Working through a minibinder interface on a DUF4136 domain protein, one mutant at a time

The target is a DUF4136 domain-containing protein from Dyadobacter, and the sequence shown may be just one domain of it. The chemical problem is a site of two characters. A greasy strip of valine, leucine, phenylalanine and tyrosine side chains runs through it, and charged groups of both signs crowd around that strip. A binder has to cover the first without leaving the second unpaired.

Target sequence: MKKLVYLLAILATACSPEIRTYSDYDKEFDVSQFRTYNWSKPLQADRERYPLYYNEITDQRIRSAVNDLLAIRGYVLTDSSAEFTLDYTITVEERSVFLPDPYGYMYWDYYMRPRPDVFNYREATLTLDVLKAPDGHLLWRGWAVGVLEVVVYESRDVEVAIRSAIAKILKDFPESVKRQGVDMTIKIR

The binder is a 66-residue minibinder with three helices.

Starting binder sequence: SERERYMAKLRRLLAHLRRERDRGAPDPARTRALIRTGRRILAALQNGADPALFRAILSNDPGALQ

Predicted structure:
């Protein structure tokens, strides 16, 4: 009994990718007062700068995950005039941690200088923006941060990783107050 | 071996990050996230993951190290 409980806890921890999420919003606007949305067109420069991350497969996975979760919250994707526009951004920054020299100093000659150990990684950020249509005023922003090399390794299934990140980003995204009249059961949070 | 070198480097990294956490690191959220990340990589290597998967982050890249 106790061995099985510990095993299940270990497996649950190992299945979740290491992702941090954040959100912020313009307090002068209430996104819950909107209902209809559409997507912005991706910038060509983003596709050229980050081709491994900006592609049709990843785009479809991100859009599908967001659309599904917004539909549950009462928002409606439309091809016509929308009340707000969604946009996402993927950025990748290279970062390093240098491990200090245990002796506290280095040789004077660079040929014989001991090299510090380093841990290099890529910090990937997926950002979701909610923009007021048509002027593009930022209403709400959520983003997810992870170490790319580890997130890719741990996820094994990129769609599951994307859906998990999007669910965490949208955790506090409000339900639409314009949801049509079947919404009496949504009081459960 | 490459596996053994990377595991040793991760143990040093984790010790360093824990000391920075205990001293009040400037970015505590990133430091805690890196500690968790390092532990996950170490566990993956202990469980037989191919060390080449982590070479980009655990080797001493001269371009990043100079």
């Amino acid at each position: 009994m106790k061995k099985l409980v510990y095993l299940l806890a270990i497996l649950a921890t190992a299945c979740s990718p290491e992702i941090r999420t954040y959100s912020d919003y313009d307090k002068e606007f209430d996104v819950s007062q909107f209902r209809t949305y559409n997507w912005s067109k991706p910038l060509q420069a983003d596709r050229e700068r980050y081709p491994l991350y900006y592609n049709e497969i990843t785009d479809q996975r991100i859009r599908s995950a967001v659309n599904d979760l917004l539909a549950i919250r009462g928002y409606v994707l439309t091809d016509s005039s929308a009340e707000f526009t969604l946009d996402y951004t993927i950025t990748v920054e290279e970062r390093s941690v240098f491990l200090p020299d245990p002796y506290g100093y280095m040789y004077w000659d660079y040929y014989m200088r001991p090299r510090p150990d380093v841990f290099n990684y890529r910090e990937a950020t997926l950002t979701l923006d909610v923009l007021k249509a048509p002027d593009g005023h930022l209403l709400w922003r959520g983003w997810a941060v992870g170490v790319l090399e580890v997130v890719v390794y741990e996820s094994r299934d990129v769609e599951v990783a994307i859906r998990s990140a999007i669910a965490k980003i949208l955790k506090d995204f409000p339900e639409s107050v314009k949801r049509q009249g079947v919404d009496m059961t949504i009081k459960i949070r | 071996s490459e596996r053994e070198r990377y595991m040793a480097k991760l143990r040093r990294l984790l010790a360093h990050l824990r000391r920075e956490r205990d001293r009040g690191a400037p970015d505590p959220a990133r430091t805690r996230a890196l500690i968790r990340t390092g532990r996950r990589i170490l566990a993956a290597l202990q469980n037989g993951a191919d060390p080449a998967l982590f070479r980009a982050i655990l080797s001493n890249d001269p371009g990043a190290l100079q």

On the target, the greasy part includes Val97, Leu99, Phe119, Tyr121, Val147, Val150 and Tyr153. The acids around it include Glu18, Asp117, Glu123, Glu149 and Glu154, and the bases include Arg20 and Arg95. In the starting design, binder helix 1 lay near target Leu99 and Asp117, helix 2 ran past Glu18, Val150 and Glu154, and helix 3 sat over Phe119 and Asn120. Every structure and every outcome here was computed, not measured, so each statement about binding is a prediction. Each mutant was made from the current lead and compared with it.

1. The first mutant carried two changes, R40N on helix 2 and F54T on helix 3. It was predicted to bind far worse, and the lead stayed as it was. In the lead, binder Arg40 formed salt bridges with target Glu18 and Glu154 and hydrogen-bonded to the backbone of Ser16, while Phe54 lay against Tyr153. The mutant could not be placed reliably, so its new contacts are unknown. A likely factor is that Asn carries no charge to offer the two acids, but the share owed to F54T can't be separated.

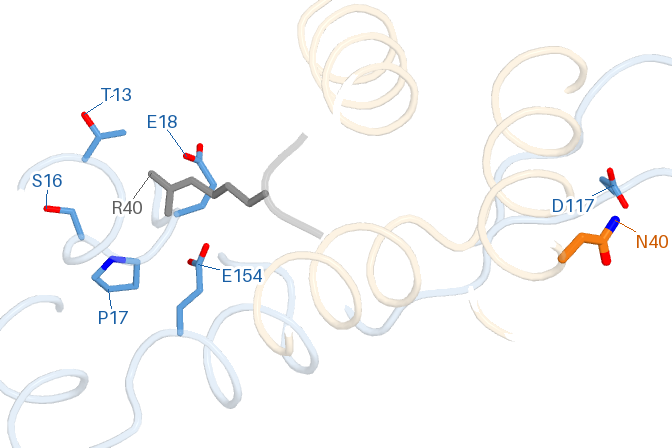
Close-up of R40N laid onto the earlier design's pose, with the old side chain gray, the new one orange and the target's residues blue, including Glu18, Asp117 and Glu154. Only one of the repeated predictions is pictured each time, with dashes for its possible hydrogen bonds; the discussion ignores those that don't recur across predictions.

2. Next came L34A and R40A, both on helix 2. This mutant ranked lower than the current lead and was not kept. Binder Leu34 had rested on target Tyr121, and Ala34 made only slight contact there and with Val97 and Phe119. Ala40 lost both salt bridges and merely grazed Glu18, Val150 and Glu154. The binder also shifted, and Arg12 on helix 1 lost its contacts with Leu99 and Asp117. Presumably two shortened side chains left both greasy surface and acids poorly served, though the pair can't be split.

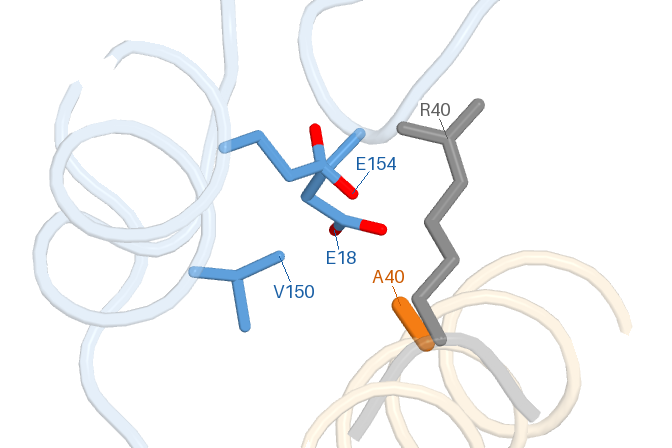
Close-up of R40A, with the old binder laid onto the new pose, near target residues Glu18, Val150 and Glu154.

3. This mutant combined R36F on helix 2 with A56I on helix 3. The calculation disfavored it, and the lead was unchanged. Binder Arg36 had a salt bridge with target Glu18. Phe36 still lay against Glu18, and against Pro17 too, but could not pair with the acid's charge, which may be part of the cost. Ile56 gained only faint contacts with Asn120, Arg122 and Glu149. Elsewhere, Arg40 lost its contact with Glu18 and its hydrogen bond to the Ser16 backbone, so the blame remains shared.

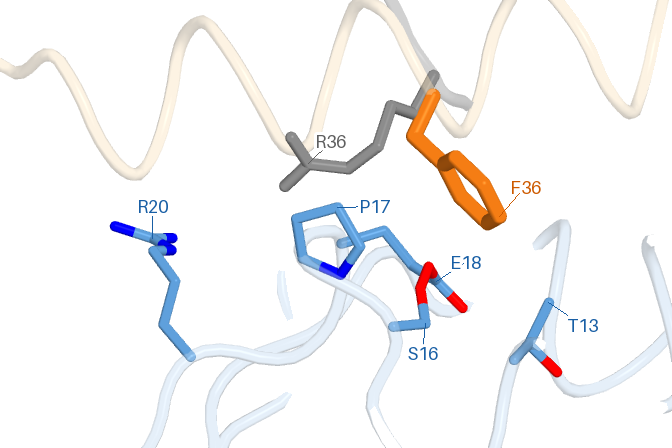
Close-up of R36F near target residues Pro17, Glu18 and Arg20.

4. A single change followed, T37H, in the middle of helix 2. It was predicted to be tolerated, with binding about the same, and the current lead was retained. Thr37 had touched target Val147 and Val150, whereas His37 reached Phe119, Glu149 and Val150. Binder Asp27 picked up a salt bridge with target Arg20, while Arg12 lost its contact with Asp117 and Arg30 its contact with Arg95. The gains and losses may simply have offset each other.

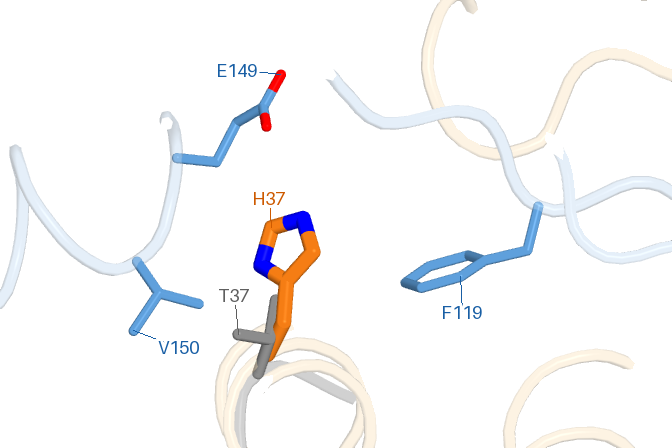
Close-up of T37H, with the old binder laid onto the new pose, near target residues Phe119, Glu149 and Val150.

5. Helix 1 was altered at two places, K9V and R12V. The result was expected to be a far weaker binder, and neither change was carried forward. Lys9 had used its side chain to hydrogen-bond to the backbone of target Val118 while lying against Asp117. Arg12 had formed a salt bridge with Asp117 and covered part of Leu99. No trustworthy placement came out for the mutant. Two valines remove both positive charges beside Asp117, a plausible reason for the drop, though the mutant doesn't say which loss mattered more.

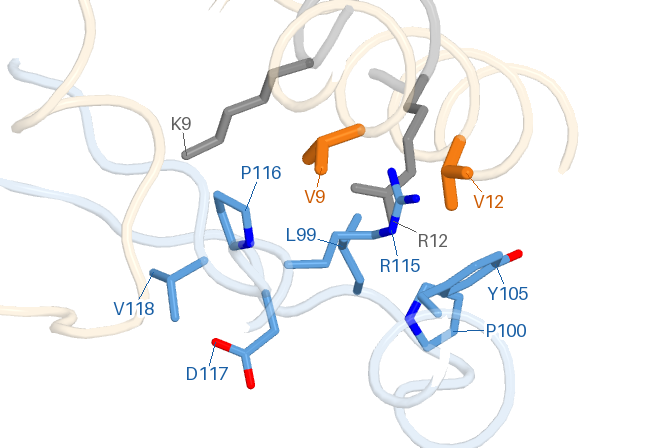
Close-up of K9V and R12V near target residues Leu99, Asp117 and Val118.

6. Here K9P on helix 1 was paired with R36K on helix 2. The pair was predicted to be severely damaging, so the lead stood. As before, Lys9 began with its hydrogen bond to the Val118 backbone, and Arg36 with its salt bridge to target Glu18. The model gave no dependable position for either new side chain. Proline is a poor fit within a helix and has no amine to replace lysine's, so K9P is the likelier culprit, but this mutant alone can't prove it.

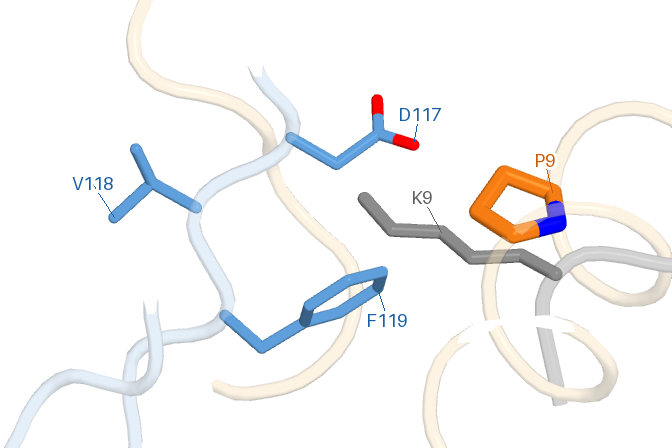
Close-up of K9P near target residues Asp117, Val118 and Phe119.

7. R30H on helix 2 and I57V on helix 3 were made together. They ranked lower than the current lead, which was kept. Arg30 had bridged to target Glu123 despite sitting near two like charges, Arg20 and Arg95. His30 hydrogen-bonded to Tyr121 instead. Val57 kept the backbone-to-backbone hydrogen bond with Asn120 and the contacts with Phe119 and Glu149, but lost the one with Tyr121. Losing the salt bridge and some greasy bulk could both have contributed.

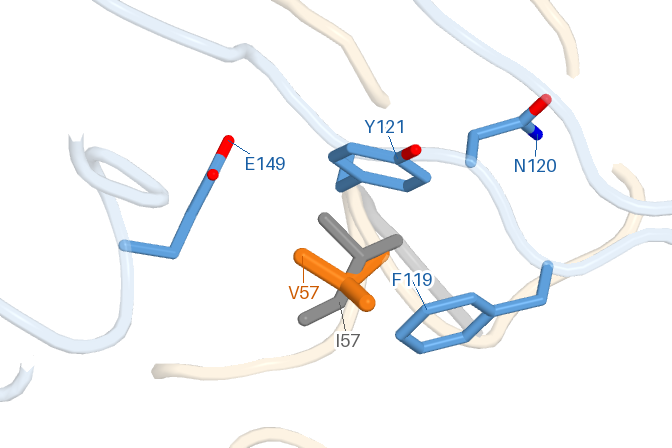
Close-up of I57V near target residues Phe119, Asn120, Tyr121 and Glu149.

8. The only change was L34F on helix 2. It was predicted to bind far worse, and Leu34 stayed. In the lead this leucine lay against target Tyr121. An aromatic ring might seem a natural partner for a tyrosine, yet no believable pose was found for Phe34. One inference is that the larger ring didn't fit the space leucine had filled, though without a pose the contacts can't confirm it.

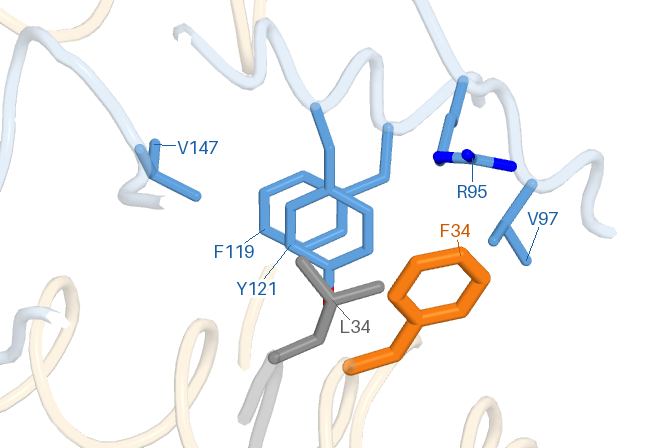
Close-up of L34F near target residues Val97, Phe119, Tyr121 and Val147.

9. N60F altered the loop after helix 3. This change was predicted to be damaging and was dropped. The Asn60 side chain had hydrogen-bonded to target Asp117 and to the backbone of Val118. Phe60 covered Leu99, Asp117 and Phe119 but kept neither hydrogen bond, and binder Lys9 lost its own contacts with Asp117 and Val118. It seems that added greasy contact did not repay the lost polar ones.

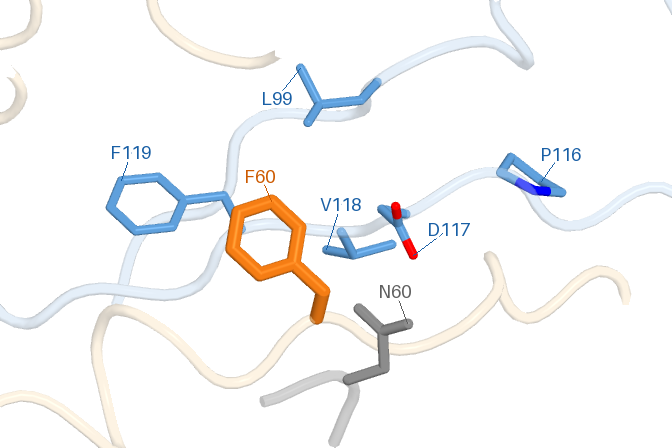
Close-up of N60F near target residues Leu99, Asp117, Val118 and Phe119.

10. Position 34 on helix 2 was changed again, this time by L34K. The calculation strongly disfavored it, and the lead kept its leucine. The starting contact was the same one with target Tyr121, and again the mutant had no pose worth trusting. A charged amine pointed at a mostly greasy patch, with Val97, Phe119 and Val147 close by, would be expected to pay a price for losing water.

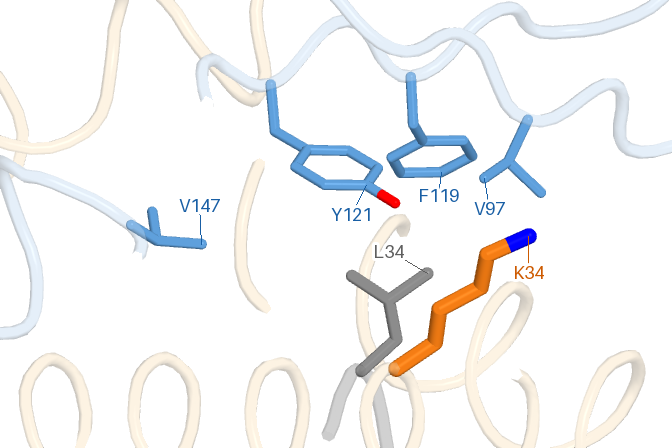
Close-up of L34K near target residues Val97, Phe119, Tyr121 and Val147.

11. L17F on helix 1 was combined with R40F on helix 2. The mutant was expected to be a much weaker binder, and the current lead did not change. Leu17 had made only marginal contact with target Val97, whereas Arg40 held salt bridges with Glu18 and Glu154. Neither phenylalanine could be positioned with confidence. Phe40 can't neutralize those acids, which probably hurt, but a contribution from L17F can't be ruled out.

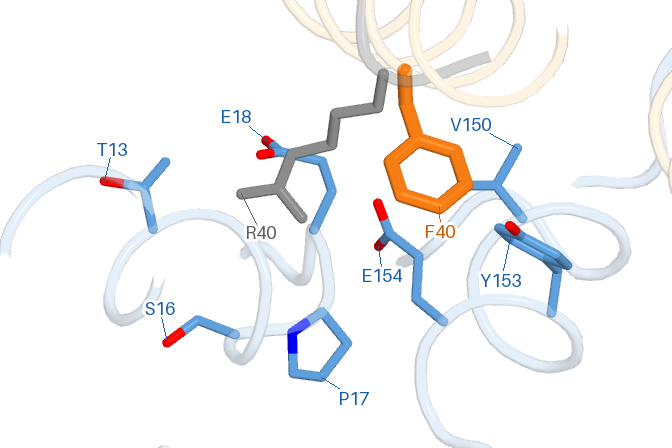
Close-up of R40F laid onto the earlier design's pose, near target residues Glu18, Val150, Tyr153 and Glu154.

12. L13F on helix 1 came with R30H on helix 2. This mutant was predicted to bind worse and was set aside. Phe13 touched the same target residues as Leu13 had, namely Val97, Leu99 and Phe119. His30 swapped the salt bridge with Glu123 for a hydrogen bond to it. Binder Arg12 lost its contacts with Leu99 and Asp117, and Ile57 lost Tyr121. The bulkier Phe13 may have disturbed its neighbors, but the two changes remain entangled.

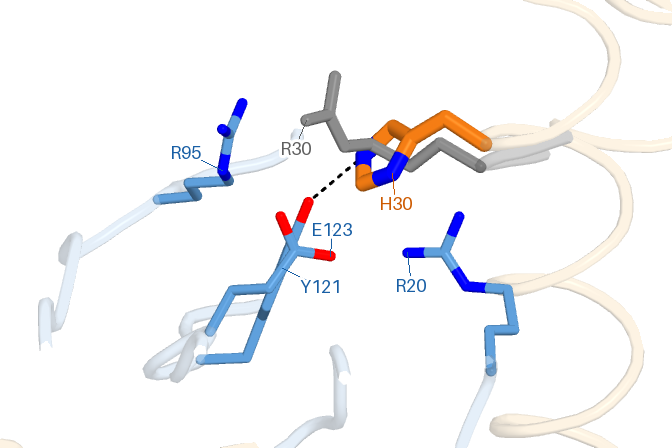
Close-up of R30H near target residues Arg20, Arg95, Tyr121 and Glu123.

13. T37L was a lone change on helix 2. It was predicted to be advantageous and became the current lead, so Leu37 was carried forward. Thr37 had touched target Val147 and Val150, and Leu37 lay against Phe119, Glu149 and Val150. Leu10 gained contact with Phe119, and Asp27 formed a salt bridge with Arg20. Arg40 lost its contact with Glu18 and its hydrogen bond to the Ser16 backbone. His37 had reached the same three residues without a gain, so leucine's greasier character is a reasonable, unproven explanation.

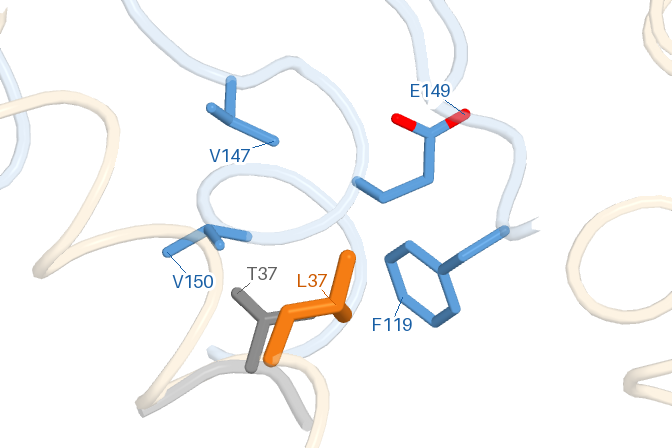
Close-up of T37L, with the old binder laid onto the new pose, near target residues Phe119, Val147, Glu149 and Val150.

14. With Leu37 in place, R36K was tried alone on helix 2. It ranked level with the current lead and was not adopted. In this lead, Arg36 formed salt bridges with both target Glu18 and Glu154. Lys36 kept both but lost the closer side-chain packing. Preserving the positive charge probably explains the tolerance. The result also adds to the suspicion that K9P did most of the harm in mutant 6, although the background then was different.

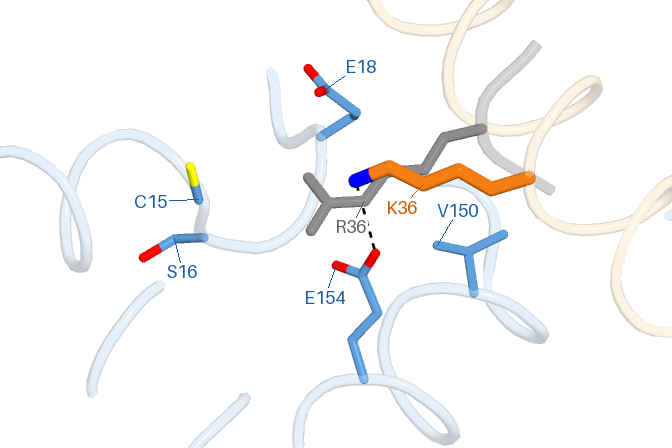
Close-up of R36K near target residues Glu18, Val150 and Glu154.

15. A33L enlarged a small helix 2 side chain. The mutant was predicted to bind worse, and Ala33 remained. Alanine had touched only target Val147, while Leu33 touched Glu18, Val147 and Val150. Ile57 gained Glu149 as well, and the one listed loss was Arg36's packing on Glu18. These contacts don't account for the decline. Crowding by the larger side chain is possible, but nothing in the model shows it directly.

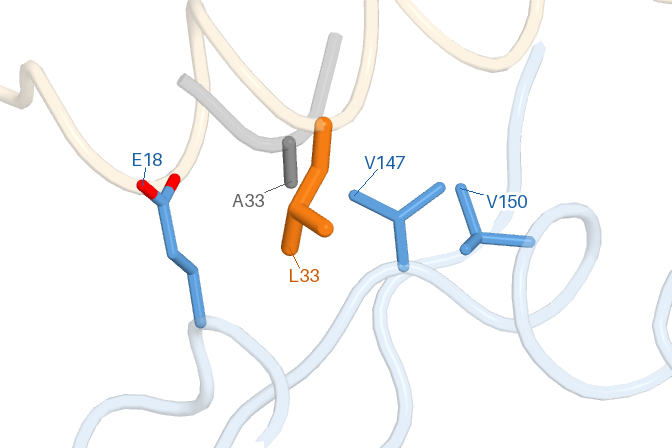
Close-up of A33L near target residues Glu18, Val147 and Val150.

16. R30H now stood alone on helix 2. It was disfavored by the calculation, and Arg30 was kept. His30 made more listed contacts than arginine had, lying against target Arg20 and Tyr121 and hydrogen-bonding to Tyr121 and Glu123. What it gave up was the salt bridge with Glu123. Histidine is mostly uncharged at neutral pH, so weaker charge pairing is a plausible cause.

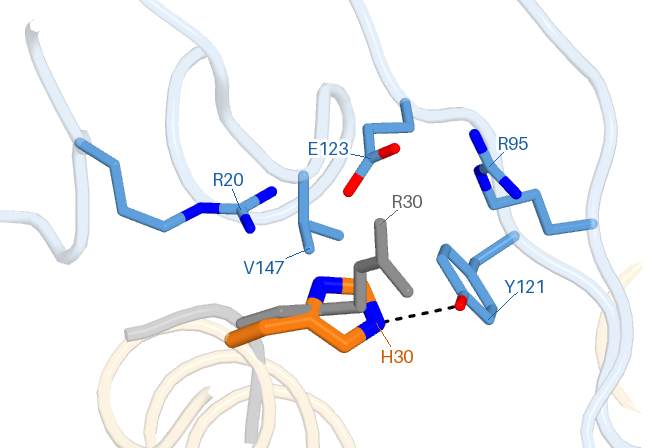
Close-up of R30H near target residues Arg20, Arg95, Tyr121 and Glu123.

17. The last mutant joined A29I on helix 2 with I57Y on helix 3. It was predicted to bind better than the current lead and replaced it, with both changes kept. Ala29 had touched only target Arg20, while Ile29 also covered Glu18 and Ile19. Tyr57 kept Phe119 and the backbone hydrogen bond with Asn120, and added Glu149. Arg12 gained a hydrogen bond to the Pro100 backbone, whereas Arg30 lost its salt bridge with Glu123. Broader coverage from two larger side chains may explain the gain, but how it divides between them is unknown.

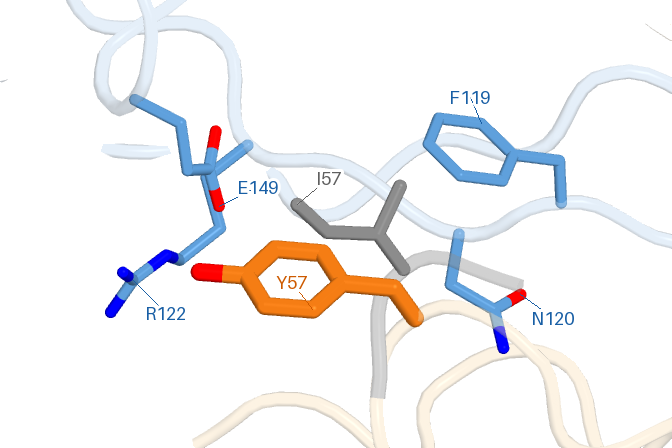
Close-up of I57Y near target residues Phe119, Asn120, Arg122 and Glu149.

The overall best design was therefore the starting binder plus T37L, A29I and I57Y, and it was predicted to bind far better than the start.

Final binder sequence: SERERYMAKLRRLLAHLRRERDRGAPDPIRTRALIRLGRRILAALQNGADPALFRAYLSNDPGALQ

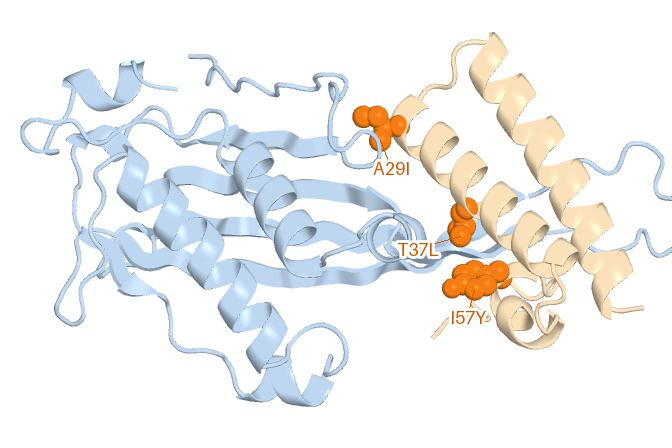
The whole final complex, with the target pale blue, the binder pale orange and the side chains that differ from the start shown as orange spheres.

What does this target want from a binder? The predictions favor a greasy center with charges matched around it. At the center, binder position 34 should stay leucine: phenylalanine and lysine each failed alone, and alanine did poorly alongside R40A. Position 37 favored leucine over threonine, with histidine no better than threonine. Tyrosine at 57 and isoleucine at 29 look promising over Phe119 and Arg20 respectively, but they were only tested together. Larger is not always better, since leucine at 33 ranked lower than alanine despite touching more of the target.

Around that center, Lys9 and Arg12 face target Asp117, and the mutants that replaced Lys9, alone or with Arg12, fared very badly, always in company with another change. Asn60 is best kept for its hydrogen bonds to Asp117 and the Val118 backbone. Position 36 wants a positive charge near Glu18 and Glu154, and lysine served about as well as arginine. Arg40 is probably worth keeping near Glu154, though each of its replacements came with a second change. Arginine was favored over histidine at 30, yet the final design lost that residue's salt bridge with Glu123 and still improved, so the bridge itself doesn't seem essential.

The things to avoid, then, are removing positive charge beside the target's acids, putting charge or a bulky ring at position 34, and trading the Asn60 hydrogen bonds for greasy surface.